User: What surface does this minibinder cover on its target, a DUF4440 domain-containing protein from an unclassified Sphingomonas?

Target sequence: MRYSSTYAGRFRRMIGISAVAAIMALAGESAAHPSRSASEPFVPLLRGFLDAERDFDQAGIAARITQDYVEVSPIGEVDERERMLGFYALANKRAAPAIALDEVTTQVVRDAATVTARLGYSVPGPDGQVRMIVMRGGFVFRRERGNWKIAFAQYTPIRPSKSGR

Starting binder: MAAPFDPIVIKAILEMAARFLEDNPDLPEEDRQMVQKILDKYFGGPLDFNDPELDSDIERLFDVIEEYLEE

Computed backbone of the complex, before any changes:
């Protein structure tokens, strides 16, 4: 029986609150005036966040996340802001893999944005071979004092395929 | 301590290994015991990124998974 899965599923239910999609439809076309589209630079923002993690730049990470930031790790742990920042303390610094971003999607509703991306981590293997860990990242950006910051992140490992790894 | 893994990659490999055990009940007993012992070591509390065995333990998990799935 799956009562352990039920407990983990409880946390997952708390996370799926992008229920603002209906509001986006209401906000369209209020003026025949040209308006900025959902062309916000979320790829550069996400890359900056990931680069700060790769570099163990704790202050850089802190500047890119909201005060109420929450992260759901690949193993289903819920890490609040200070616990997540603690993973990147200088005493824990390690060399880290290069991270490729692709398959980015964005949806913007007022001061929030949902961004997903395929994250490819190039991990060194024996004899200099390169191994890939691939995850789907889900990110919620929110404006905080006029700046886009990440309010939520979740990582789901992707099963390797024969052609992709 | 040469093969560094960042916190997210370590946790990804641990989750992949846990799922791997569940999905592959016919794994040879020696490999299953080794994977389970590593998972028990690291799922029992906070990760110690200064543990001298961490990178080699994670590497061993990755190796077993890759070798078994190569079929």

Advisor: It covers a hydrophobic patch around the target's Pro74, Ile75, Ile133 and Met135, bordered by charged Glu77, Asp79, Arg94, Arg131 and Arg159. All structures and binding changes here are computed, with no confirmation by measurement. Changes are always in the binder, and the residues they contact are the target's.

User: Leu14 grazes Ile75, and Phe62 packs on Arg131 and Ile133. True or false: L14Y+F62K would cost the binder some binding.

Advisor: True, binding is predicted to fall. No reliable pose emerges, though lysine beside Arg131 could be repelled.

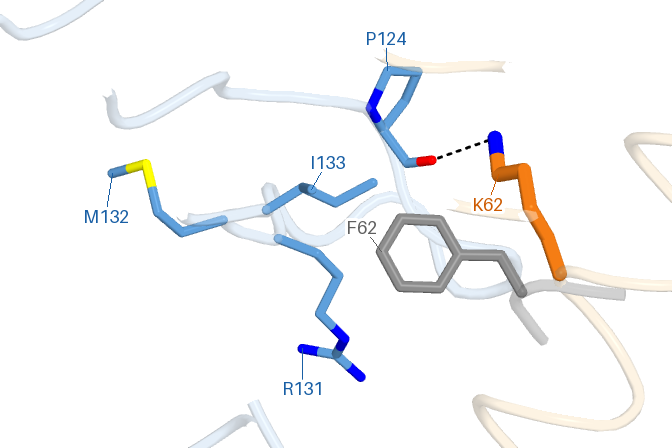
F62K near Arg131 and Ile133, with old side chains gray, new ones orange and target residues blue. Throughout, dashed lines are the polar contacts of just the one model drawn; the text counts only contacts that most of the models share.

User: Phe43 rests on Ile75. Does F43S+F62L cost us anything?

Advisor: No, predicted binding holds. Ser43 leaves Ile75, Leu62 keeps Arg131, and the binder's Val9 picks up Ile133. Neither ring seems essential.

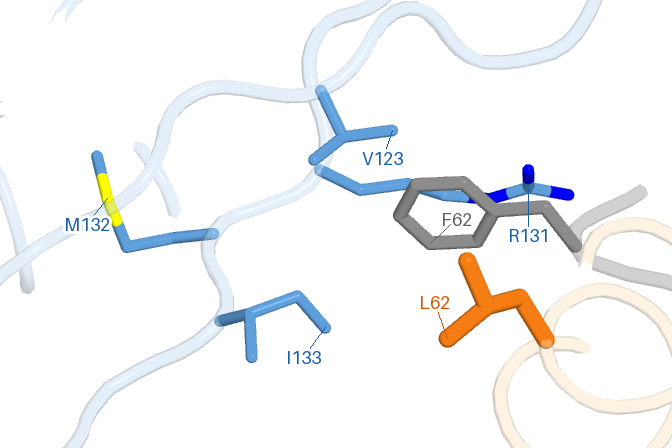
F62L near Arg131 and Ile133.

User: Asp6 touches Pro97, Arg19 has no stable partner, and Glu59 pairs with Arg131. What is the net effect of D6K+R19K+E59K?

Advisor: Essentially none is predicted. Lys6 hydrogen-bonds to the backbone of Glu53 and Arg54, and Lys59 to that of Gly125, while Lys19 brushes Arg159. The new bonds may offset Arg131's lost salt bridges with binder positions 59 and 63.

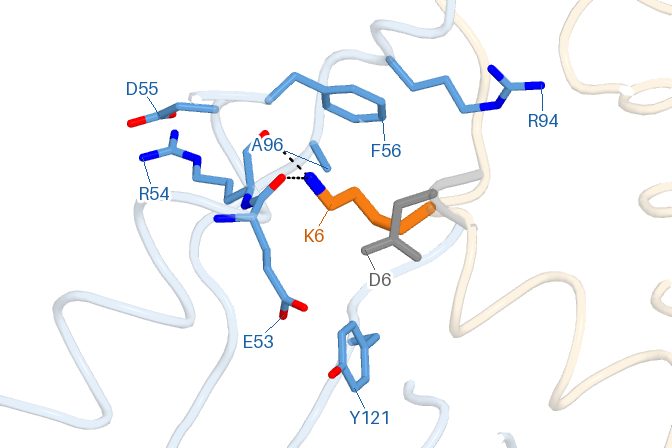
D6K near Glu53, Arg54 and Phe56.

User: Ile10 skims Arg94, and Phe43 sits on Ile75. True or false: I10V+F43M would weaken binding.

Advisor: False; modelled binding is retained. Val10 gives up a marginal contact, and methionine, also hydrophobic, takes over on Ile75.

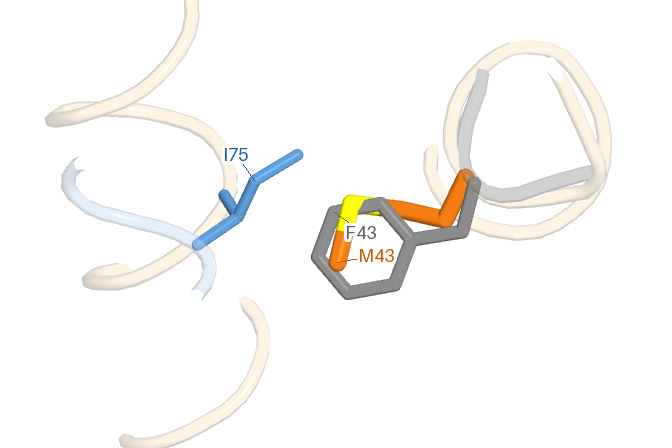
F43M beside Ile75, with the old binder laid onto the new pose.

User: Pro4 packs on Arg94 and Ala95, Ala12 on Pro74 and Met135, and Phe49 on Phe87 and Asn92, with a backbone bond to Arg94. Does P4N+A12P+F49W cost anything?

Advisor: Yes, a loss is predicted, with no trustworthy pose. Proline may disrupt the first helix, but any of these changes could contribute.

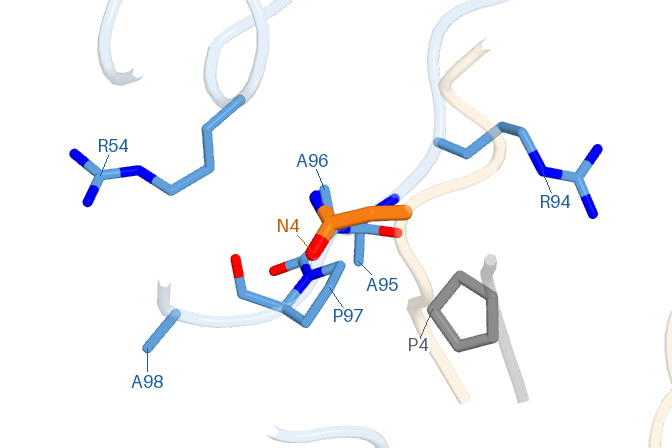
P4N near Arg94 and Ala95, with the variant laid onto the earlier pose.

User: Ile8 contacts Pro74, Met135 and Tyr155, alongside Ala12. What is the net effect of I8Y+A12I?

Advisor: A predicted loss. The pose is uncertain, but two bulkier side chains may crowd the same patch.

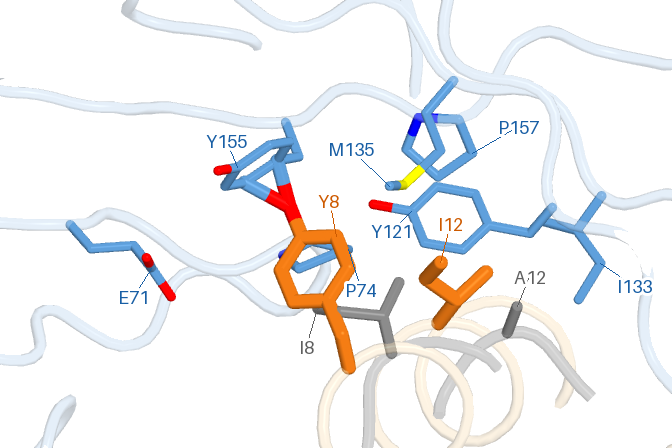
I8Y+A12I near Pro74, Met135 and Tyr155.

User: Pro4 lies on Arg94 and Ala95, Glu15 on Pro74, Ile75 and Pro157, and Glu66 pairs with Arg131. True or false: P4D+E15Q+E66L would cost binding.

Advisor: False; predicted binding stays about level. Asp4 keeps Ala95, Gln15 keeps Pro157, and Leu66 moves to Pro126. The salt bridge from Glu66 to Arg131 appears dispensable.

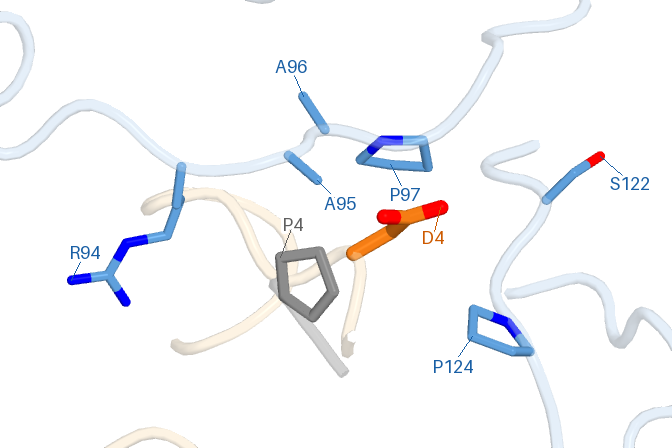
P4D near Arg94 and Ala95.

User: Ile8 sits in the hydrophobic patch, Leu14 at the edge of Ile75, and Asp55 pairs with Arg94. Does I8V+L14N+D55E cost anything?

Advisor: Yes, predicted binding drops sharply. No dependable pose remains to explain it, although valine might underfill the patch.

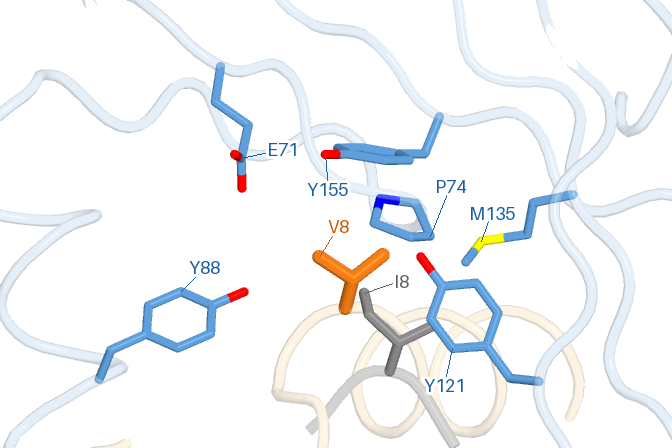
I8V near Pro74, Met135 and Tyr155.

User: Ile13 packs on Ile133, while Phe49 and Asp55 both engage Arg94. What is the net effect of I13S+F49H+D55S?

Advisor: A computed loss. Ser13 hardly reaches Ile133, His49 only brushes Phe87, Asn92 and Arg94, and Ser55 has no salt bridge. Losing packing and charge pairing together is the likely cause.

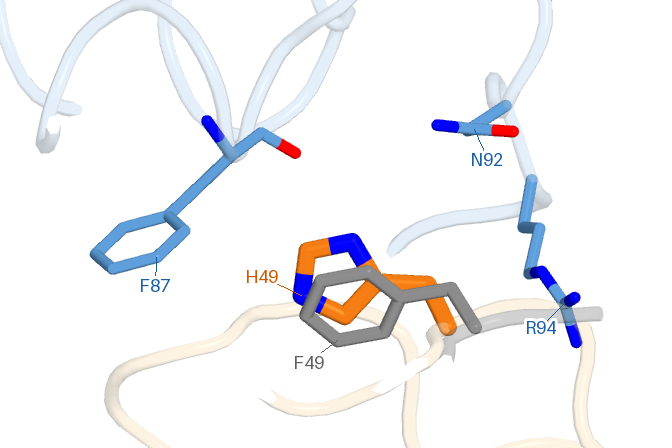
F49H near Phe87, Asn92 and Arg94.

User: Glu15 lies across Pro74, Ile75 and Pro157, Arg19 is unpaired, and Leu54 grazes Arg94. True or false: E15V+R19D+L54D would cost binding.

Advisor: True, according to the prediction, even though Asp19 gains a salt bridge to Arg159. Val15 loses Pro74, and Asp54 makes no lasting contact. Both are poor helix formers, which may outweigh the new bridge.

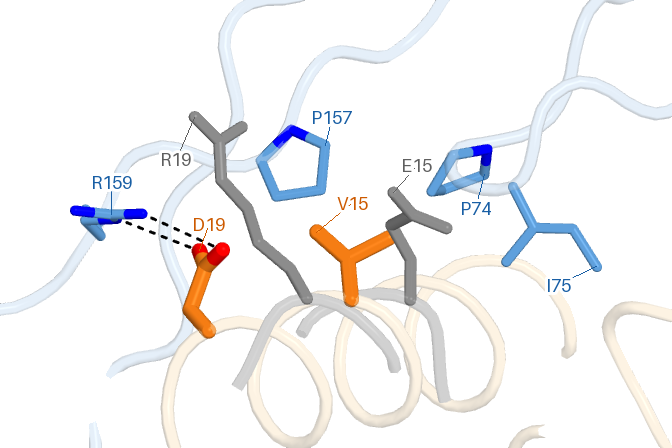
E15V+R19D near Pro74, Ile75, Pro157 and Arg159.

User: Ile13 and Phe62 share Ile133, and Phe49 packs on Phe87. Does I13W+F49E+F62Y cost anything?

Advisor: Yes, weaker binding is expected, and the pose is unresolved. Tryptophan may be too large, or glutamate ill-suited to Phe87.

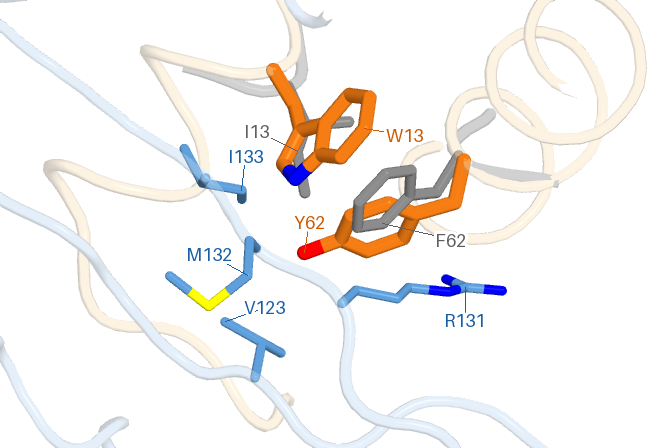
F62Y+I13W near Arg131 and Ile133.

User: Glu59 and Phe62 both meet Arg131. What is the net effect of E59D+F62Y?

Advisor: No appreciable effect is predicted. Asp59 keeps the salt bridge, and Tyr62 packs as phenylalanine does. That points to positions 13 or 49 for the previous variant's loss.

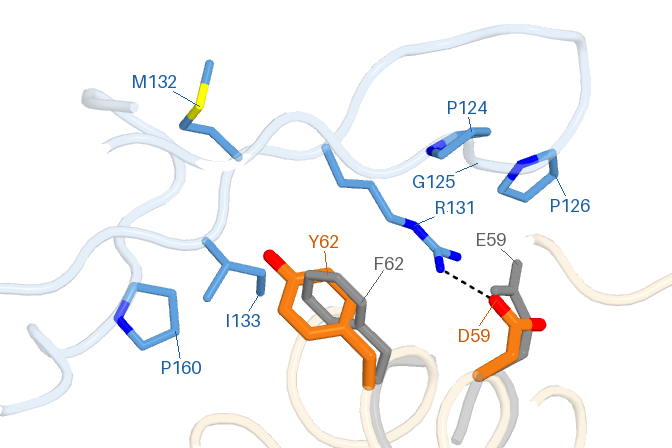
F62Y+E59D near Arg131 and Ile133.

User: Asp6 touches Pro97, Glu15 the Pro74 and Pro157 area, and Phe43 Ile75. True or false: D6P+E15Q+F43L would cost binding.

Advisor: False; it gains predicted binding and becomes the parent sequence, replacing the starting binder. Pro6 stays on Pro97, Gln15 on Pro74 and Pro157, and Leu43 on Ile75. Contacts change little, though removing charges from nonpolar surface may help.

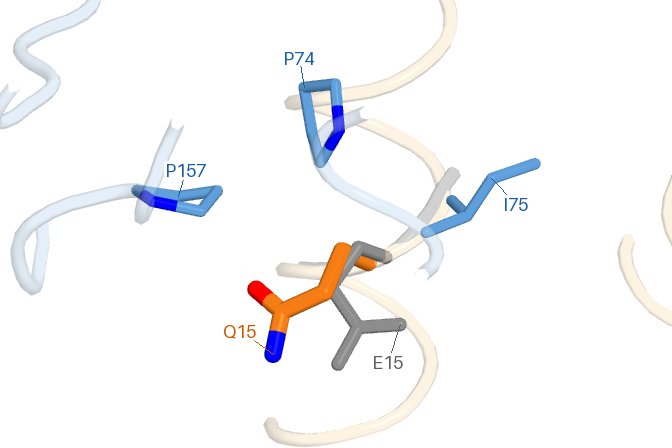
E15Q near Pro74, Ile75 and Pro157.

User: Ala2 is free of the target, Pro7 touches Phe56 and Arg94, and Gln15 touches Pro74 and Pro157. Does A2S+P7E+Q15K cost anything?

Advisor: Yes, modelled binding declines. Ser2 stays free, Lys15 keeps both prolines, and Glu7 trades its partners for Phe87. A charge may suit that aromatic area less well than proline does.

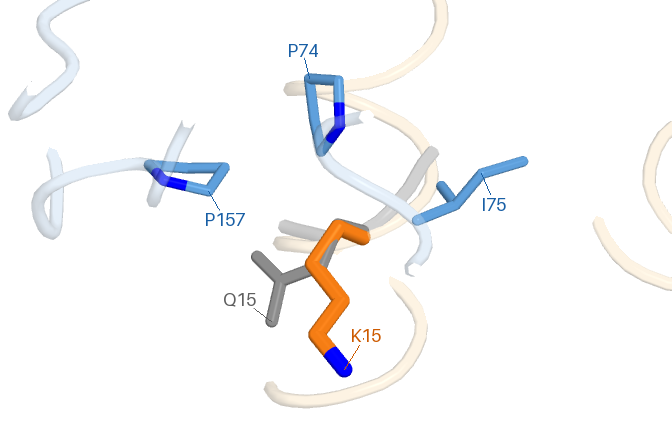
Q15K near Pro74, Ile75 and Pro157.

User: Ala3 has no regular contact, and Phe62 packs on Arg131 and Ile133. What is the net effect of A3G+F62L?

Advisor: A predicted gain, making this the parent sequence. Gly3 forms a backbone hydrogen bond with Ala95, Leu62 keeps Arg131, and the binder's Pro7 regains Phe87. Glycine's flexibility may permit the new bond, although neither change is tested alone.

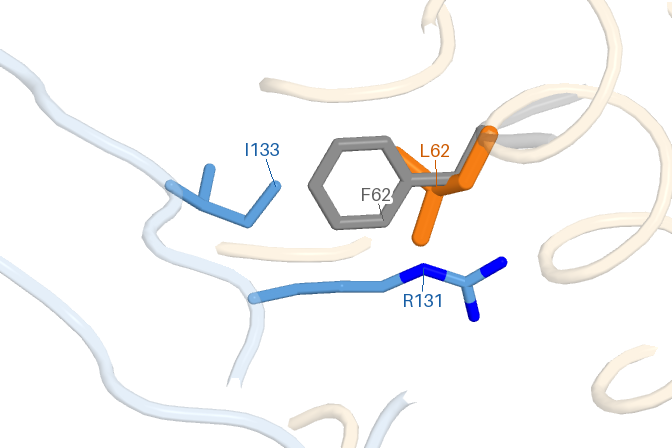
F62L near Arg131 and Ile133, with the old binder laid onto the new pose.

User: Ala12 now touches Pro74, Met135 and Pro157, and Leu69 touches Pro160, Ser161 and Lys162. True or false: A12M+L69H would cost binding.

Advisor: True, a loss is computed. Met12 adds Ile133, but His69 disengages and the binder's Met16 loses Pro157 and Pro160. Extra bulk at 12 may wedge the helix away.

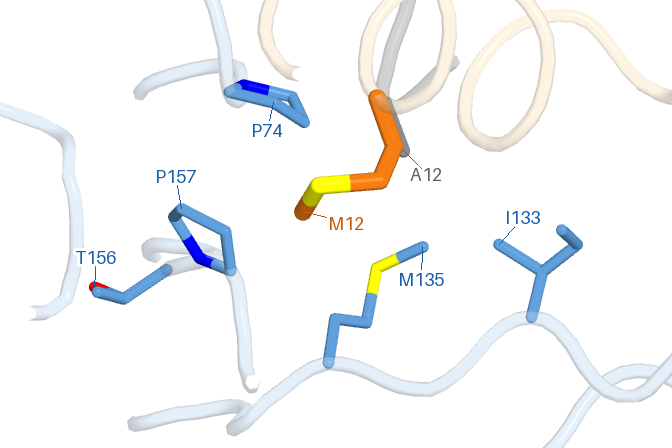
A12M near Pro74, Ile133, Met135 and Pro157.

User: Ala12 has those same partners, Ile13 packs on Ile133, and Arg19 sits near the like-charged Arg159. Does A12L+I13L+R19H cost anything?

Advisor: Yes, the predicted loss is large. Leu12 adds Ile133, Leu13 keeps it, and His19 hydrogen-bonds to Arg159, while the binder's Ile8 loses Tyr121. These contacts hardly explain the drop, but crowding at 12 would fit every replacement there.

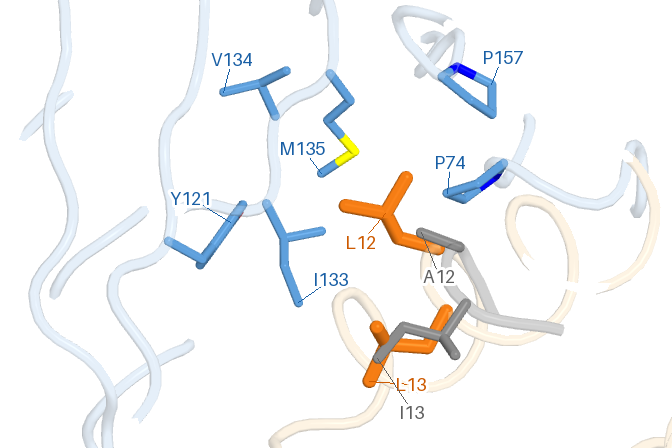
A12L+I13L near Pro74, Ile133 and Met135.

User: Ala2 now touches Arg94, Pro6 touches Pro97, and Ile8 packs on Pro74, Tyr121, Met135 and Tyr155. What is the net effect of A2P+P6V+I8K?

Advisor: A net gain in predicted binding, so this becomes the parent sequence. The pose shifts, Pro2 keeps Arg94, and Val6 adds Tyr121. Lys8 still packs on Pro74 and Met135 while forming a salt bridge with Glu53 and a hydrogen bond to Tyr155. Its long chain and charged tip may satisfy both kinds of surface, as the tyrosine and valine tried there cannot.

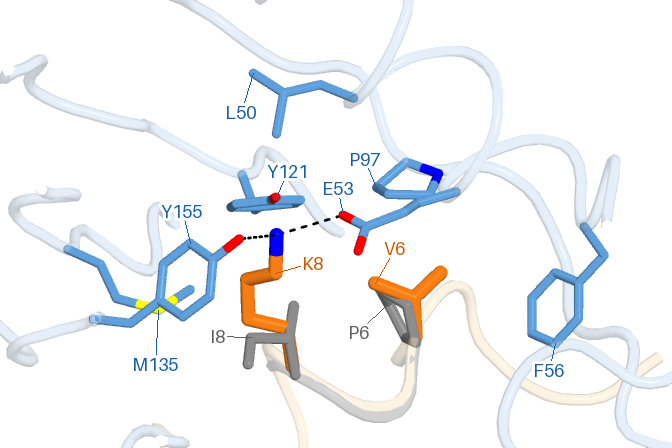
I8K+P6V near Glu53, Pro97, Tyr121 and Tyr155.

User: Arg19 remains near Arg159, Phe20 has no settled contact, and Leu69 packs on Pro160. True or false: R19E+F20L+L69D would cost binding.

Advisor: False; predicted binding improves, and the changes are kept. Glu19 and Asp69 both form salt bridges with Arg159, which Leu20 just reaches. Replacing repulsion with attraction probably helps, though the earlier loss with Asp19 suggests that an acid there is no guarantee.

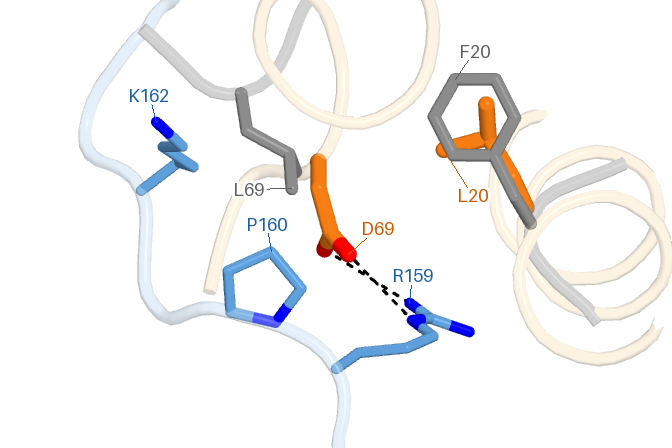
L69D+F20L near Arg159 and Pro160, with the old binder laid onto the new pose.

User: Which design comes out best?

Advisor: That last variant, with a confidently modelled interface and far better predicted binding than the starting binder.

Final sequence: MPGPFVPKVIKAILQMAAELLEDNPDLPEEDRQMVQKILDKYLGGPLDFNDPELDSDIERLLDVIEEYDEE

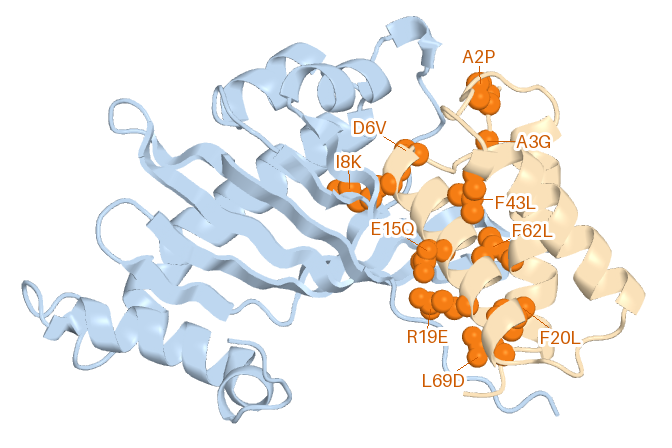
The final complex, with the target pale blue, the binder pale orange and side chains that differ from the start as orange spheres.

User: What does this target want from a binder?

Advisor: The predictions favor a first helix fitted closely to the hydrophobic patch: small Ala12 against Pro74 and Met135, aliphatic Val9 and Ile13 on Ile133, and neutral Gln15 beside Pro157. Lys8 spans the patch to reach Glu53, while Lys11, never varied, pairs with Glu77 and Asp79. Nearby, the binder's Gly3 bonds to Ala95, and its Pro7 and Phe49 pack on Phe87.

Around the rim, they favor acids facing the target's arginines: binder positions 19, 23 and 69 for Arg159, and 55 for Arg94. The acids facing Arg131 seem more negotiable, and positions 43 and 62 need no aromatic ring.

They argue against bulk or proline at 12, glutamate at 7, and replacing Ile13 or Phe49. Since every variant combines changes, each preference remains an inference.